# How a minibinder fits the proline-rich loops of a YjgF-like protein

The surface this binder covers is made of loops. The target, a YjgF-like protein from the Leotiomyceta fungi, presents a proline-rich stretch near its N-terminus, a second loop carrying a pair of threonines and a lysine, and a proline and leucine from near its C-terminus. The binder is a 70-residue miniprotein that lays its second and third helices across them.

Target sequence: MASRTAVVTPNAPPPAPFMSQAIISNGLVFCSGSLGLDPTTGKFVEGDVSDRATQALKNLDVILEAAGTGLAKAVKINIFLSDMDHLAKVNEAYVKFFTSDPKPARTCVAAAALPLGAELEIECVAALN

Starting binder sequence: GKKMLTEEELIKLVEKYAEEFEKKEDKSLEEFQKIFAKFYEKYEDRMDSDIDNLFLELYFKYWREFNVNK

Backbone model:
């Protein structure tokens, strides 16, 4: 029996009409990508790329907390960049969120374009418990 | 081919769908998504990437203004 439960929280940016913030299935939480939007204004947070990366990861953590887990339980992180030149600044933010072992598996690639003209999009899968 | 929506047309159309949601007693995210999924069903093939981005900005603006799911 396959079951899927949507995660909903008002404390992260809303999902577009055709997606969920995250789905729980088979002991894992699959999060939609996060772009670094301020959850209260819906606009990109001010600052540089590292500030948008920080907010993207905070938003994922809020969604995971609503599911009953958190970024400390992340098993896979995918990072999509508008330009690989962003990588160093993204890593500055990233390392502050993943301080415990084991570190999550990770992929980082450049994309031709991202939603809303974003510099980055970060998605994750985390263990539930 | 198909005539793409202008920004002005998009703004007016999104406002119409937002007014439909405003009339609802149910202010859930599910109801909000349902209304705007109808928008996508009708207009998706007339939206280039700039228009799609503007739609998402307006969608998020209305979500906040109507205190969806709060």
């Amino acid at each position: 029996m396959a079951s899927r439960t949507a995660v909903v929280t008002p404390n992260a940016p809303p999902p577009a009409p055709f997606m969920s913030q995250a789905i729980i299935s088979n002991g894992l939480v699959f999060c939609s990508g996060s772009l670094g939007l301020d959850p209260t204004t819906g606009k990109f947070v001010e600052g540089d790329v590292s500030d948008r990366a920080t907010q993207a990861l905070k938003n994922l953590d809020v969604i995971l907390e609503a599911a009953g887990t958190g970024l400390a339980k992340a098993v896979k992180i995918n990072i999509f960049l508008s330009d690989m030149d962003h990588l160093a600044k993204v890593n500055e933010a990233y390392v502050k969120f993943f301080t415990s072992d084991p570190k999550p598996a990770r992929t980082c690639v450049a994309a031709a374009a991202l939603p809303l003209g974003a510099e980055l999009e970060i998605e994750c899968v985390a263990a539930l418990n | 081919g198909k005539k793409m929506l202008t920004e002005e047309e998009l703004i007016k159309l999104v406002e119409k769908y937002a007014e439909e949601f405003e009339k609802k007693e149910d202010k859930s995210l599910e109801e909000f998504q349902k209304i705007f999924a109808k928008f996508y069903e009708k207009y998706e093939d007339r939206m280039d990437s700039d228009i799609d981005n503007l739609f998402l900005e307006l969608y998020f603006k209305y979500w906040r203004e109507f205190n969806v799911n709060k």

All structures here are computed, and so is every gain or loss in binding, with no measurement to confirm them. In each round, a script makes one or two substitutions in the working design, meaning the best binder so far, and the variant is compared with that design.

## The aromatic side chains around target Pro14 and Pro17

Round 1 makes Phe36Val + Phe60Asn. Binder Phe36, on helix 2, rests on target Pro17, while binder Phe60, on helix 3, rests on target Pro14. The pair is predicted to weaken binding and is dropped. The variant has no reliable placement on the target, so its contacts are unknown. Aromatic rings stack well against prolines, and losing either ring could be the cause.

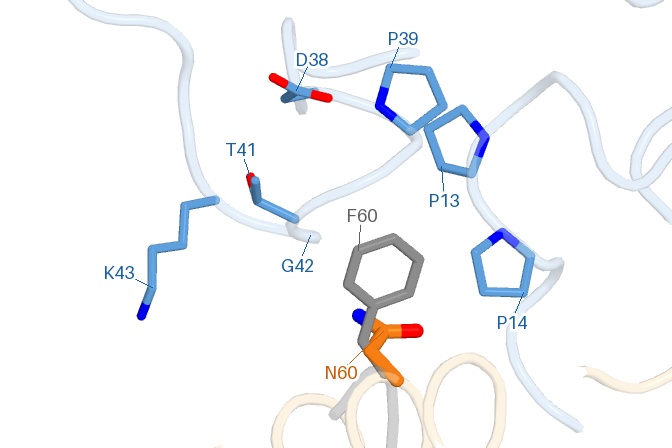
Binder Phe60Asn near target Pro14, Pro39 and Thr41, with the old side chain in gray, the new one in orange and target residues in blue. These views use one predicted model apiece and draw its polar contacts as dashes; the description keeps to bonds found in a majority of the models.

Round 2 tries Trp63Met, at another binder residue that lies against target Pro14. Predicted affinity decreases, and tryptophan stays. The new binding geometry is uncertain, but a thin, flexible methionine probably covers a proline less well than a broad, rigid indole does.

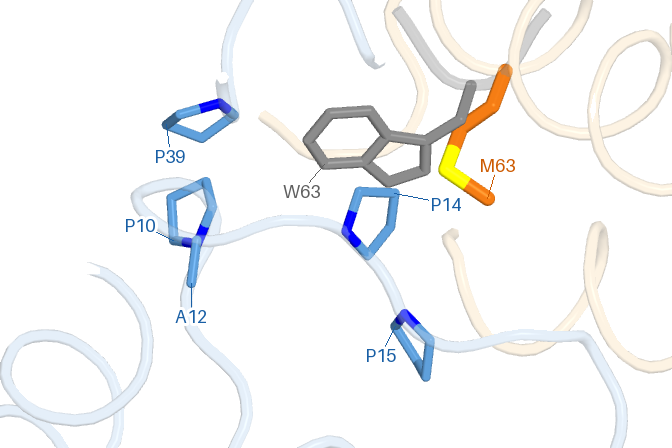
Binder Trp63Met among target Pro10, Pro14, Pro15 and Pro39.

Round 3 combines Glu31Ser + Leu56Tyr. Binder Glu31 has no lasting contact with the target, and Leu56 touches target Leu116. Predicted affinity is about the same, so neither is kept. Ser31 also stays out of the interface, while Tyr56 meets target Leu37 and Leu116 and hydrogen-bonds to the backbone of Pro14. Elsewhere, binder Glu57 gains a salt bridge to target Lys43, but binder Arg64 lets go of target Thr41. The gains and losses may offset each other.

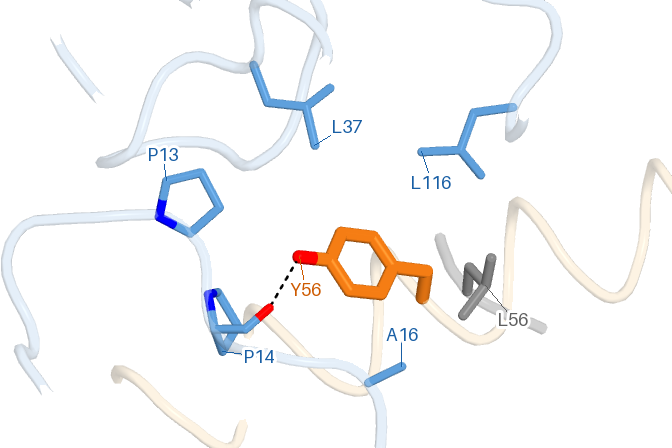
Binder Leu56Tyr beside target Pro14, Leu37 and Leu116.

In round 4, Phe55Arg + Phe60Tyr replaces binder rings that sit on target Pro17 and Pro14, respectively. This variant is expected to be a weaker binder and is set aside. Its contacts cannot be read with confidence. Putting a charge beside a nonpolar proline is the more drastic change chemically, though the round does not separate the two.

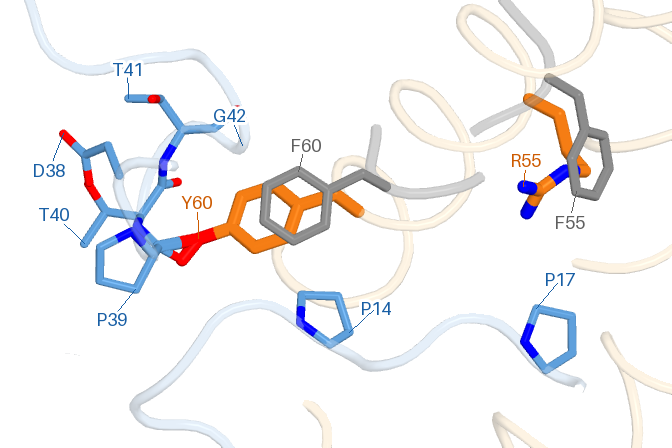
Binder Phe55Arg + Phe60Tyr with target Pro14, Pro17 and the loop from Asp38 to Gly42.

Round 5 applies Phe36Leu + Phe60Thr to the binder rings over target Pro17 and Pro14. The combination is expected to reduce affinity and is not kept. No dependable complex emerges. Both replacements are smaller and nonaromatic, so either might leave its proline poorly covered.

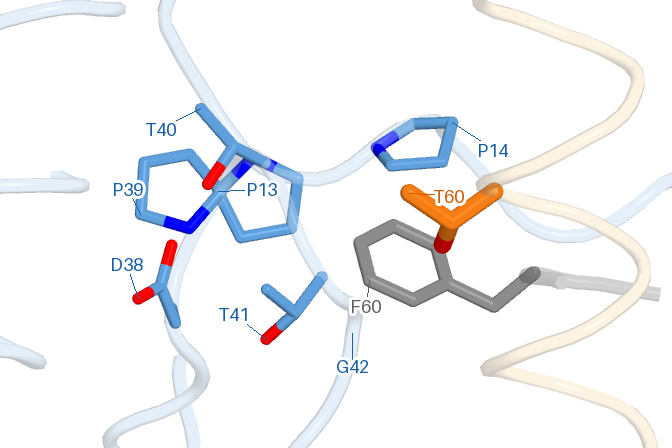
Binder Phe60Thr near target Pro13, Pro14, Pro39 and Thr41.

Round 6 tests Phe36Val + Glu57Trp, changing the binder ring on target Pro17 and a glutamate that only grazes target Leu116. Together they are expected to hurt, and the starting sequence remains the working design. The modelled arrangement is too uncertain to show whether the tryptophan finds a partner.

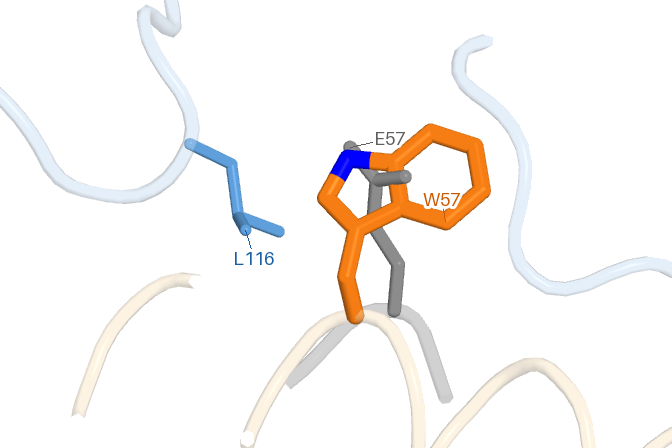
Binder Glu57Trp next to target Leu116.

## The edges near target Pro10 and Phe18

Round 7 brings Leu29Phe + Lys70Tyr. Binder Leu29 leans on target Pro15, and Lys70, the C-terminal residue, lies against target Pro10. Predicted binding hardly moves, and the pair is left behind. Phe29 spans target Pro14 and Pro15, while Tyr70 runs along target Val8, Thr9 and Pro10. The contacts do not explain why this wider coverage brings no gain.

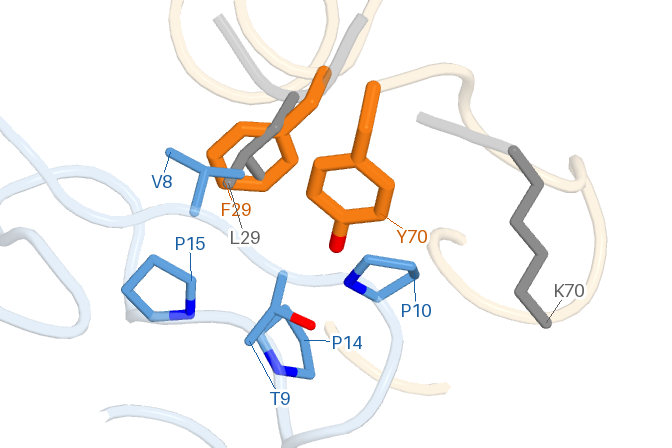
Binder Leu29Phe + Lys70Tyr with target Val8, Thr9, Pro10, Pro14 and Pro15.

Round 8 makes Ala37Trp, where the binder's alanine just brushes target Pro17. The substitution is expected to leave affinity much as it is, so alanine stays. The indole reaches target Pro17 and Phe18, and binder Tyr59 settles against target Pro15. The chemistry suits this nonpolar patch, but the cost of fitting such a large ring may cancel the benefit.

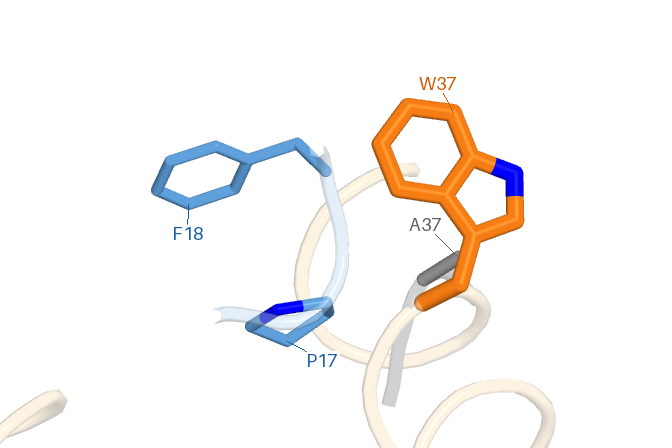
Binder Ala37Trp beside target Pro17 and Phe18.

In round 9, Tyr40Val shortens a binder side chain that touches target Phe18. Predicted affinity holds about level, and the working design keeps its tyrosine. Valine makes no persistent contact with the target, which suggests that this particular meeting of aromatic rings contributes little.

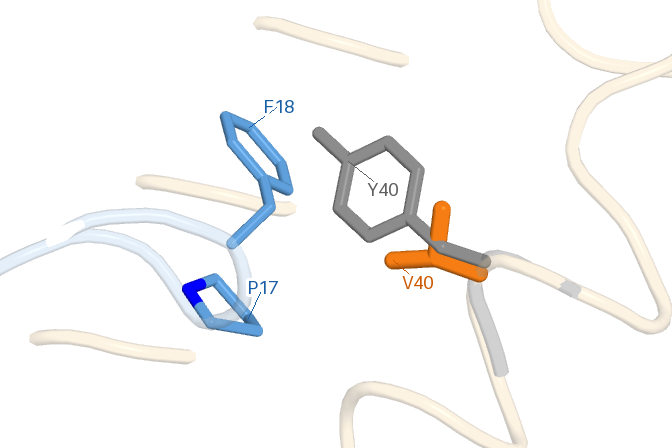
Binder Tyr40Val with target Pro17 and Phe18.

## Helix 2 against target Pro17

Round 10 pairs Gln33Ser + Phe36Glu. Both binder residues touch target Pro17, and Gln33 also hydrogen-bonds to the backbone of target Ala16 and Met19. The pair is predicted to weaken binding and is discarded. Without a trustworthy structure, there are two plausible explanations: serine may be too short to reach the backbone, and glutamate brings a charge to a nonpolar contact.

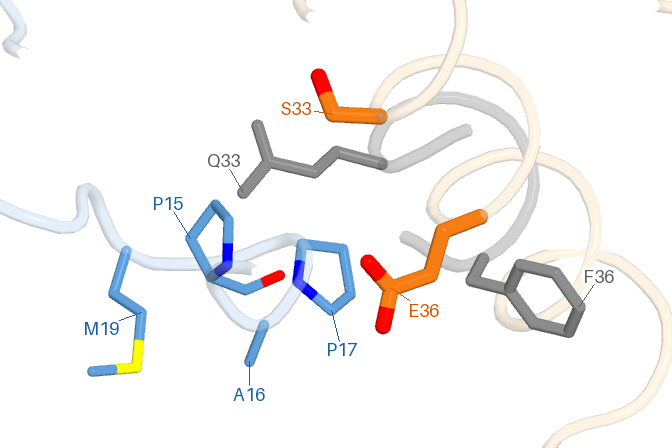
Binder Gln33Ser + Phe36Glu facing target Pro15, Ala16, Pro17 and Met19.

Round 11 tries Phe36Trp + Phe60Gln, at the binder positions facing target Pro17 and Pro14. Predicted affinity decreases, so both phenylalanines remain. Where this variant would sit is unclear. Tryptophan may be too bulky for position 36, or glutamine too polar for position 60.

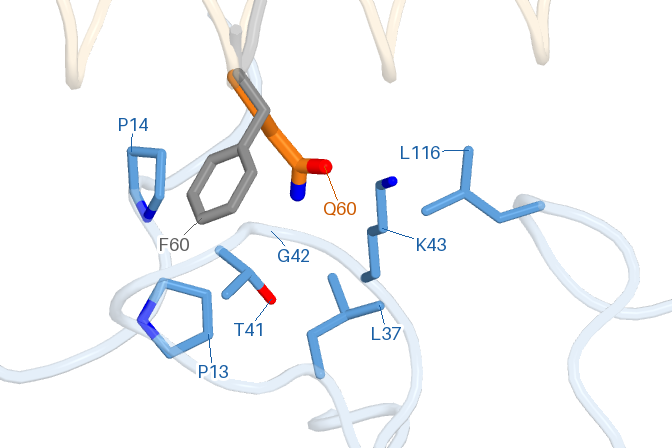
Binder Phe60Gln among target Pro14, Leu37, Gly42 and Leu116.

Round 12 makes Phe36Val alone, removing a binder ring from target Pro17. It is expected to hurt and is not adopted. The new contacts are unresolved, but the effect now belongs to a single position. A short, branched valine probably cannot fill the space left by the ring. This loss could also account for rounds 1 and 6, whatever the partner substitutions do there.

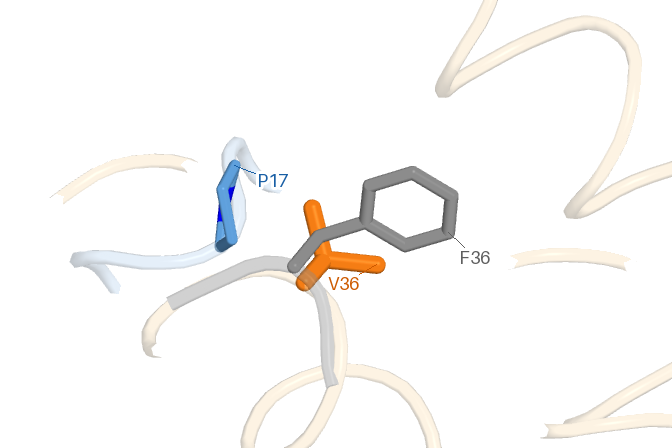
Binder Phe36Val at target Pro17.

Round 13 tests Phe36Leu, at the same contact with target Pro17. This too is expected to give a weaker binder, and Phe36 stays. The variant again lacks a well-defined placement. Since leucine is nonpolar and comfortable in a helix, the position seems to need the size and flat shape of phenylalanine, whether to meet the proline or to brace the binder's own helices.

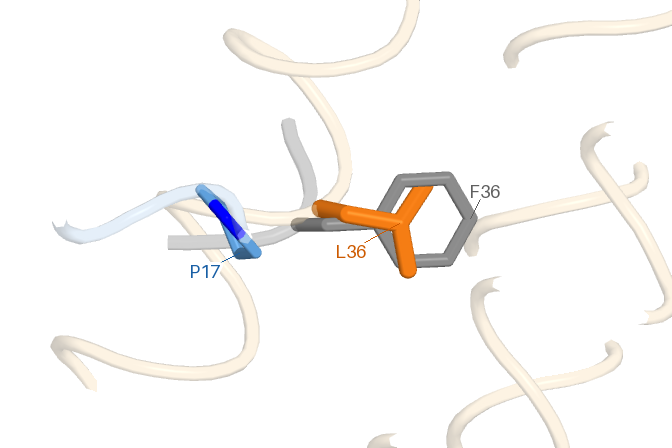
Binder Phe36Leu at target Pro17.

## From target Phe18 across to the threonine loop

Round 14 introduces Asp52Phe + Arg64Val, toward opposite ends of helix 3. Binder Asp52 has no consistent target partner, while Arg64 lies against target Thr41 and hydrogen-bonds to its backbone. The pair is predicted to strengthen binding, and the variant becomes the working design.

Phe52 now meets target Phe18. Val64 gives up the hydrogen bond but nestles against target Thr40 and Thr41, whose methyl groups suit a small nonpolar neighbour. Binder Tyr59 also gains packing against target Pro14 and Pro15, and binder Glu30 reaches target Val8. Added nonpolar contact along the helix is a likely reason, though neither substitution can be credited alone.

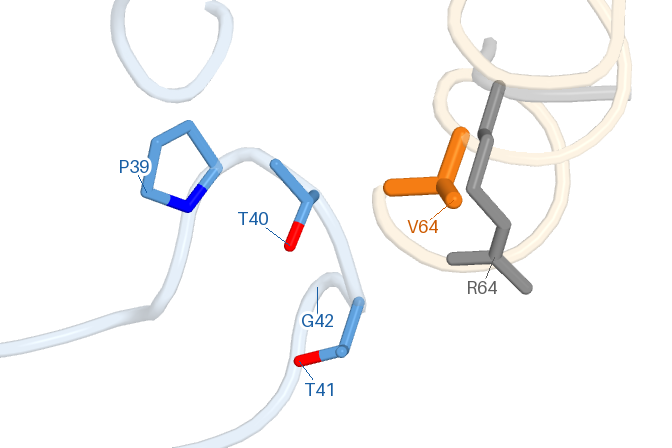
Binder Arg64Val beside target Pro39, Thr40, Thr41 and Gly42.

Round 15 makes Tyr59Asp + Trp63Tyr. Binder Tyr59 stretches along target Pro14 through Pro17 and hydrogen-bonds to the Pro15 backbone, while Trp63 covers target Pro14. Predicted affinity is roughly unchanged, and the pair is not carried forward.

Asp59 only skims the loop, but Tyr63 stays on target Pro14, consistent with a ring serving there where methionine does not. Binder Phe60 picks up target Pro13, Pro39 and Gly42, while helix 2 loses some contact with target Val8 and Pro17. A shift in how the binder sits may compensate for the missing Tyr59, though the contacts do not settle this.

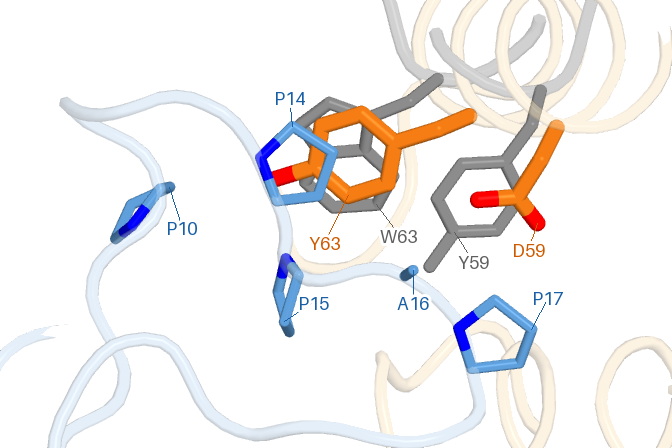
Binder Tyr59Asp + Trp63Tyr along target Pro10 and Pro14 through Pro17.

Round 16 combines Ala37Tyr + Lys61Glu. Binder Ala37 is at the edge of contact with target Pro17, and Lys61 holds on to nothing on the target. The combination is expected to enhance affinity, and both substitutions join the working design.

Tyr37 lies over target Pro17 and Phe18, and binder Gln33 adds contact with target Pro15. Glu61 makes only glancing contact with target Thr41 and Lys43, but swapping a positive charge for a negative one near a lysine could help at a distance. Tryptophan at position 37 reaches the same target residues without a gain in round 8, so the benefit may come from tyrosine's smaller ring, the charge reversal, or both.

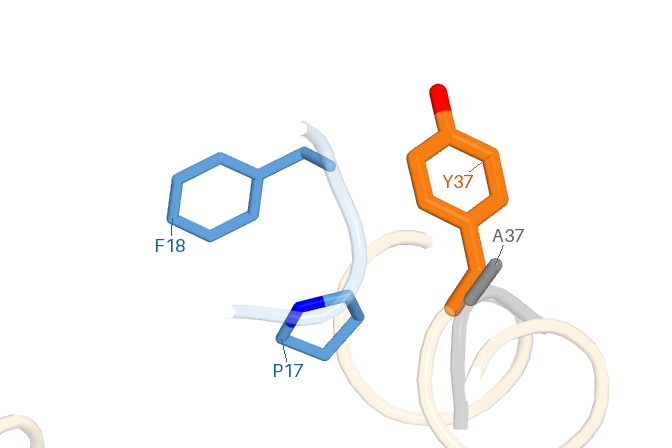
Binder Ala37Tyr beside target Pro17 and Phe18.

## The positions lining target Pro14 to Pro17

Round 17 tries Phe60Ile. In the working design, binder Phe60 touches target Pro14, Leu37 and Leu116. Predicted affinity increases, and isoleucine is carried forward. It keeps target Pro14 and Leu37 and trades Leu116 for Gly42. A compact nonpolar side chain may fit more snugly between the loops, next to a glycine that allows close approach. Position 60 evidently needs no ring. Its earlier replacements are all more polar and all paired with a change at position 36 or 55, so their own effects remain unknown.

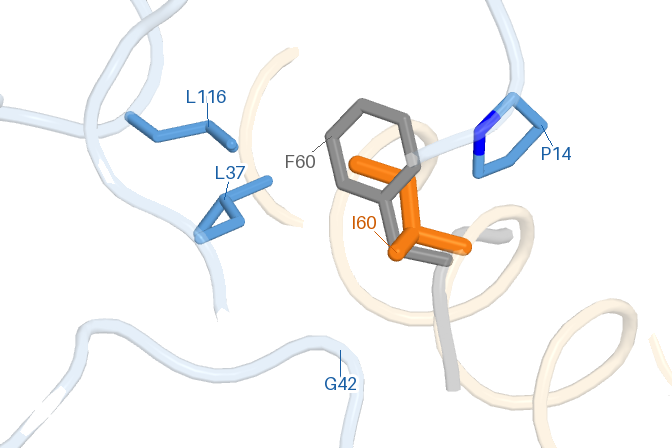
Binder Phe60Ile among target Pro14, Leu37, Gly42 and Leu116.

In round 18, Phe55Asp replaces a binder ring that rests on target Pro17. It is predicted to weaken binding greatly and is rejected. The variant cannot be placed on the target with any certainty. Aspartate removes nonpolar surface and adds a charge that is costly to bury, which could disturb both the interface and the binder's fold. Round 4, with arginine here, fits the same reading.

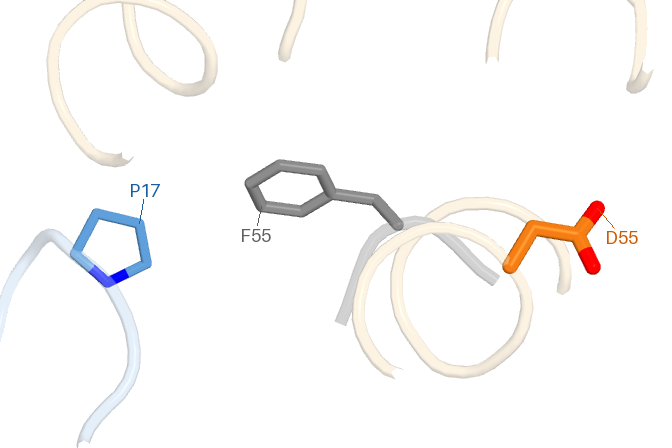
Binder Phe55Asp near target Pro17, with the variant overlaid on the working design's pose.

Round 19 makes Leu29Met + Glu30Lys. Binder Leu29 now touches target Val8, Pro14 and Pro15, and Glu30 also touches target Val8. The pair is expected neither to help nor to hurt appreciably, so the working design stands. Met29 keeps leucine's partners and adds target Gln21, while Lys30 drifts out of contact. Binder Val64 loses target Thr40, and binder Asn67 loses a hydrogen bond to the target Pro10 backbone. These exchanges may be minor or may balance out.

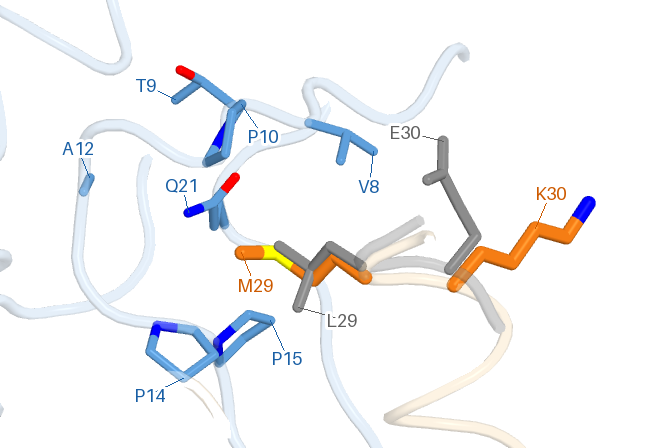
Binder Leu29Met + Glu30Lys near target Val8, Pro14, Pro15 and Gln21.

## The whole interface

The best design overall comes from round 17 and carries Ala37Tyr + Asp52Phe + Phe60Ile + Lys61Glu + Arg64Val. It is expected to be a far stronger binder than the starting design.

Its sequence is: GKKMLTEEELIKLVEKYAEEFEKKEDKSLEEFQKIFYKFYEKYEDRMDSDIFNLFLELYIEYWVEFNVNK

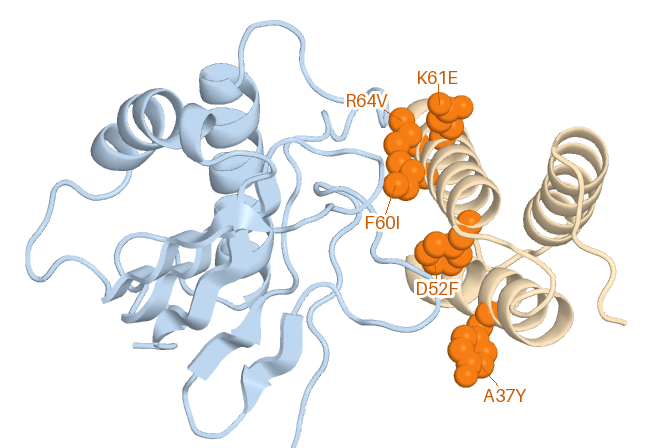
The whole final complex, with the target in pale blue, the binder in pale orange and side chains that differ from the start as orange spheres.

Above all, the predictions favor aromatic rings against the target's prolines: phenylalanines at binder positions 36 and 55 on target Pro17, and tryptophan, or possibly tyrosine, at 63 on target Pro14. Binder Gln33 adds hydrogen bonds to the backbone of target Ala16 and Met19, as Asn53 does to target Leu116, although neither is tested alone.

Around that centre, the favored design covers target Phe18 with binder Tyr37 and Phe52. Toward the threonine loop it uses compact nonpolar side chains, Ile60 and Val64, along with Glu61, which forms a salt bridge to target Lys43 in the final model. Of these substitutions, only Phe60Ile has its predicted benefit shown in isolation.

The predictions argue against a smaller aliphatic residue at binder position 36, methionine at 63 and especially a charge at 55. Positions 29, 40, 56, 59 and 70 appear more forgiving of the replacements tried, and extra contact alone does not reliably raise predicted affinity. What the models favor is keeping the key rings on target Pro14 and Pro17 while matching the surrounding side chains to the loops in size and charge.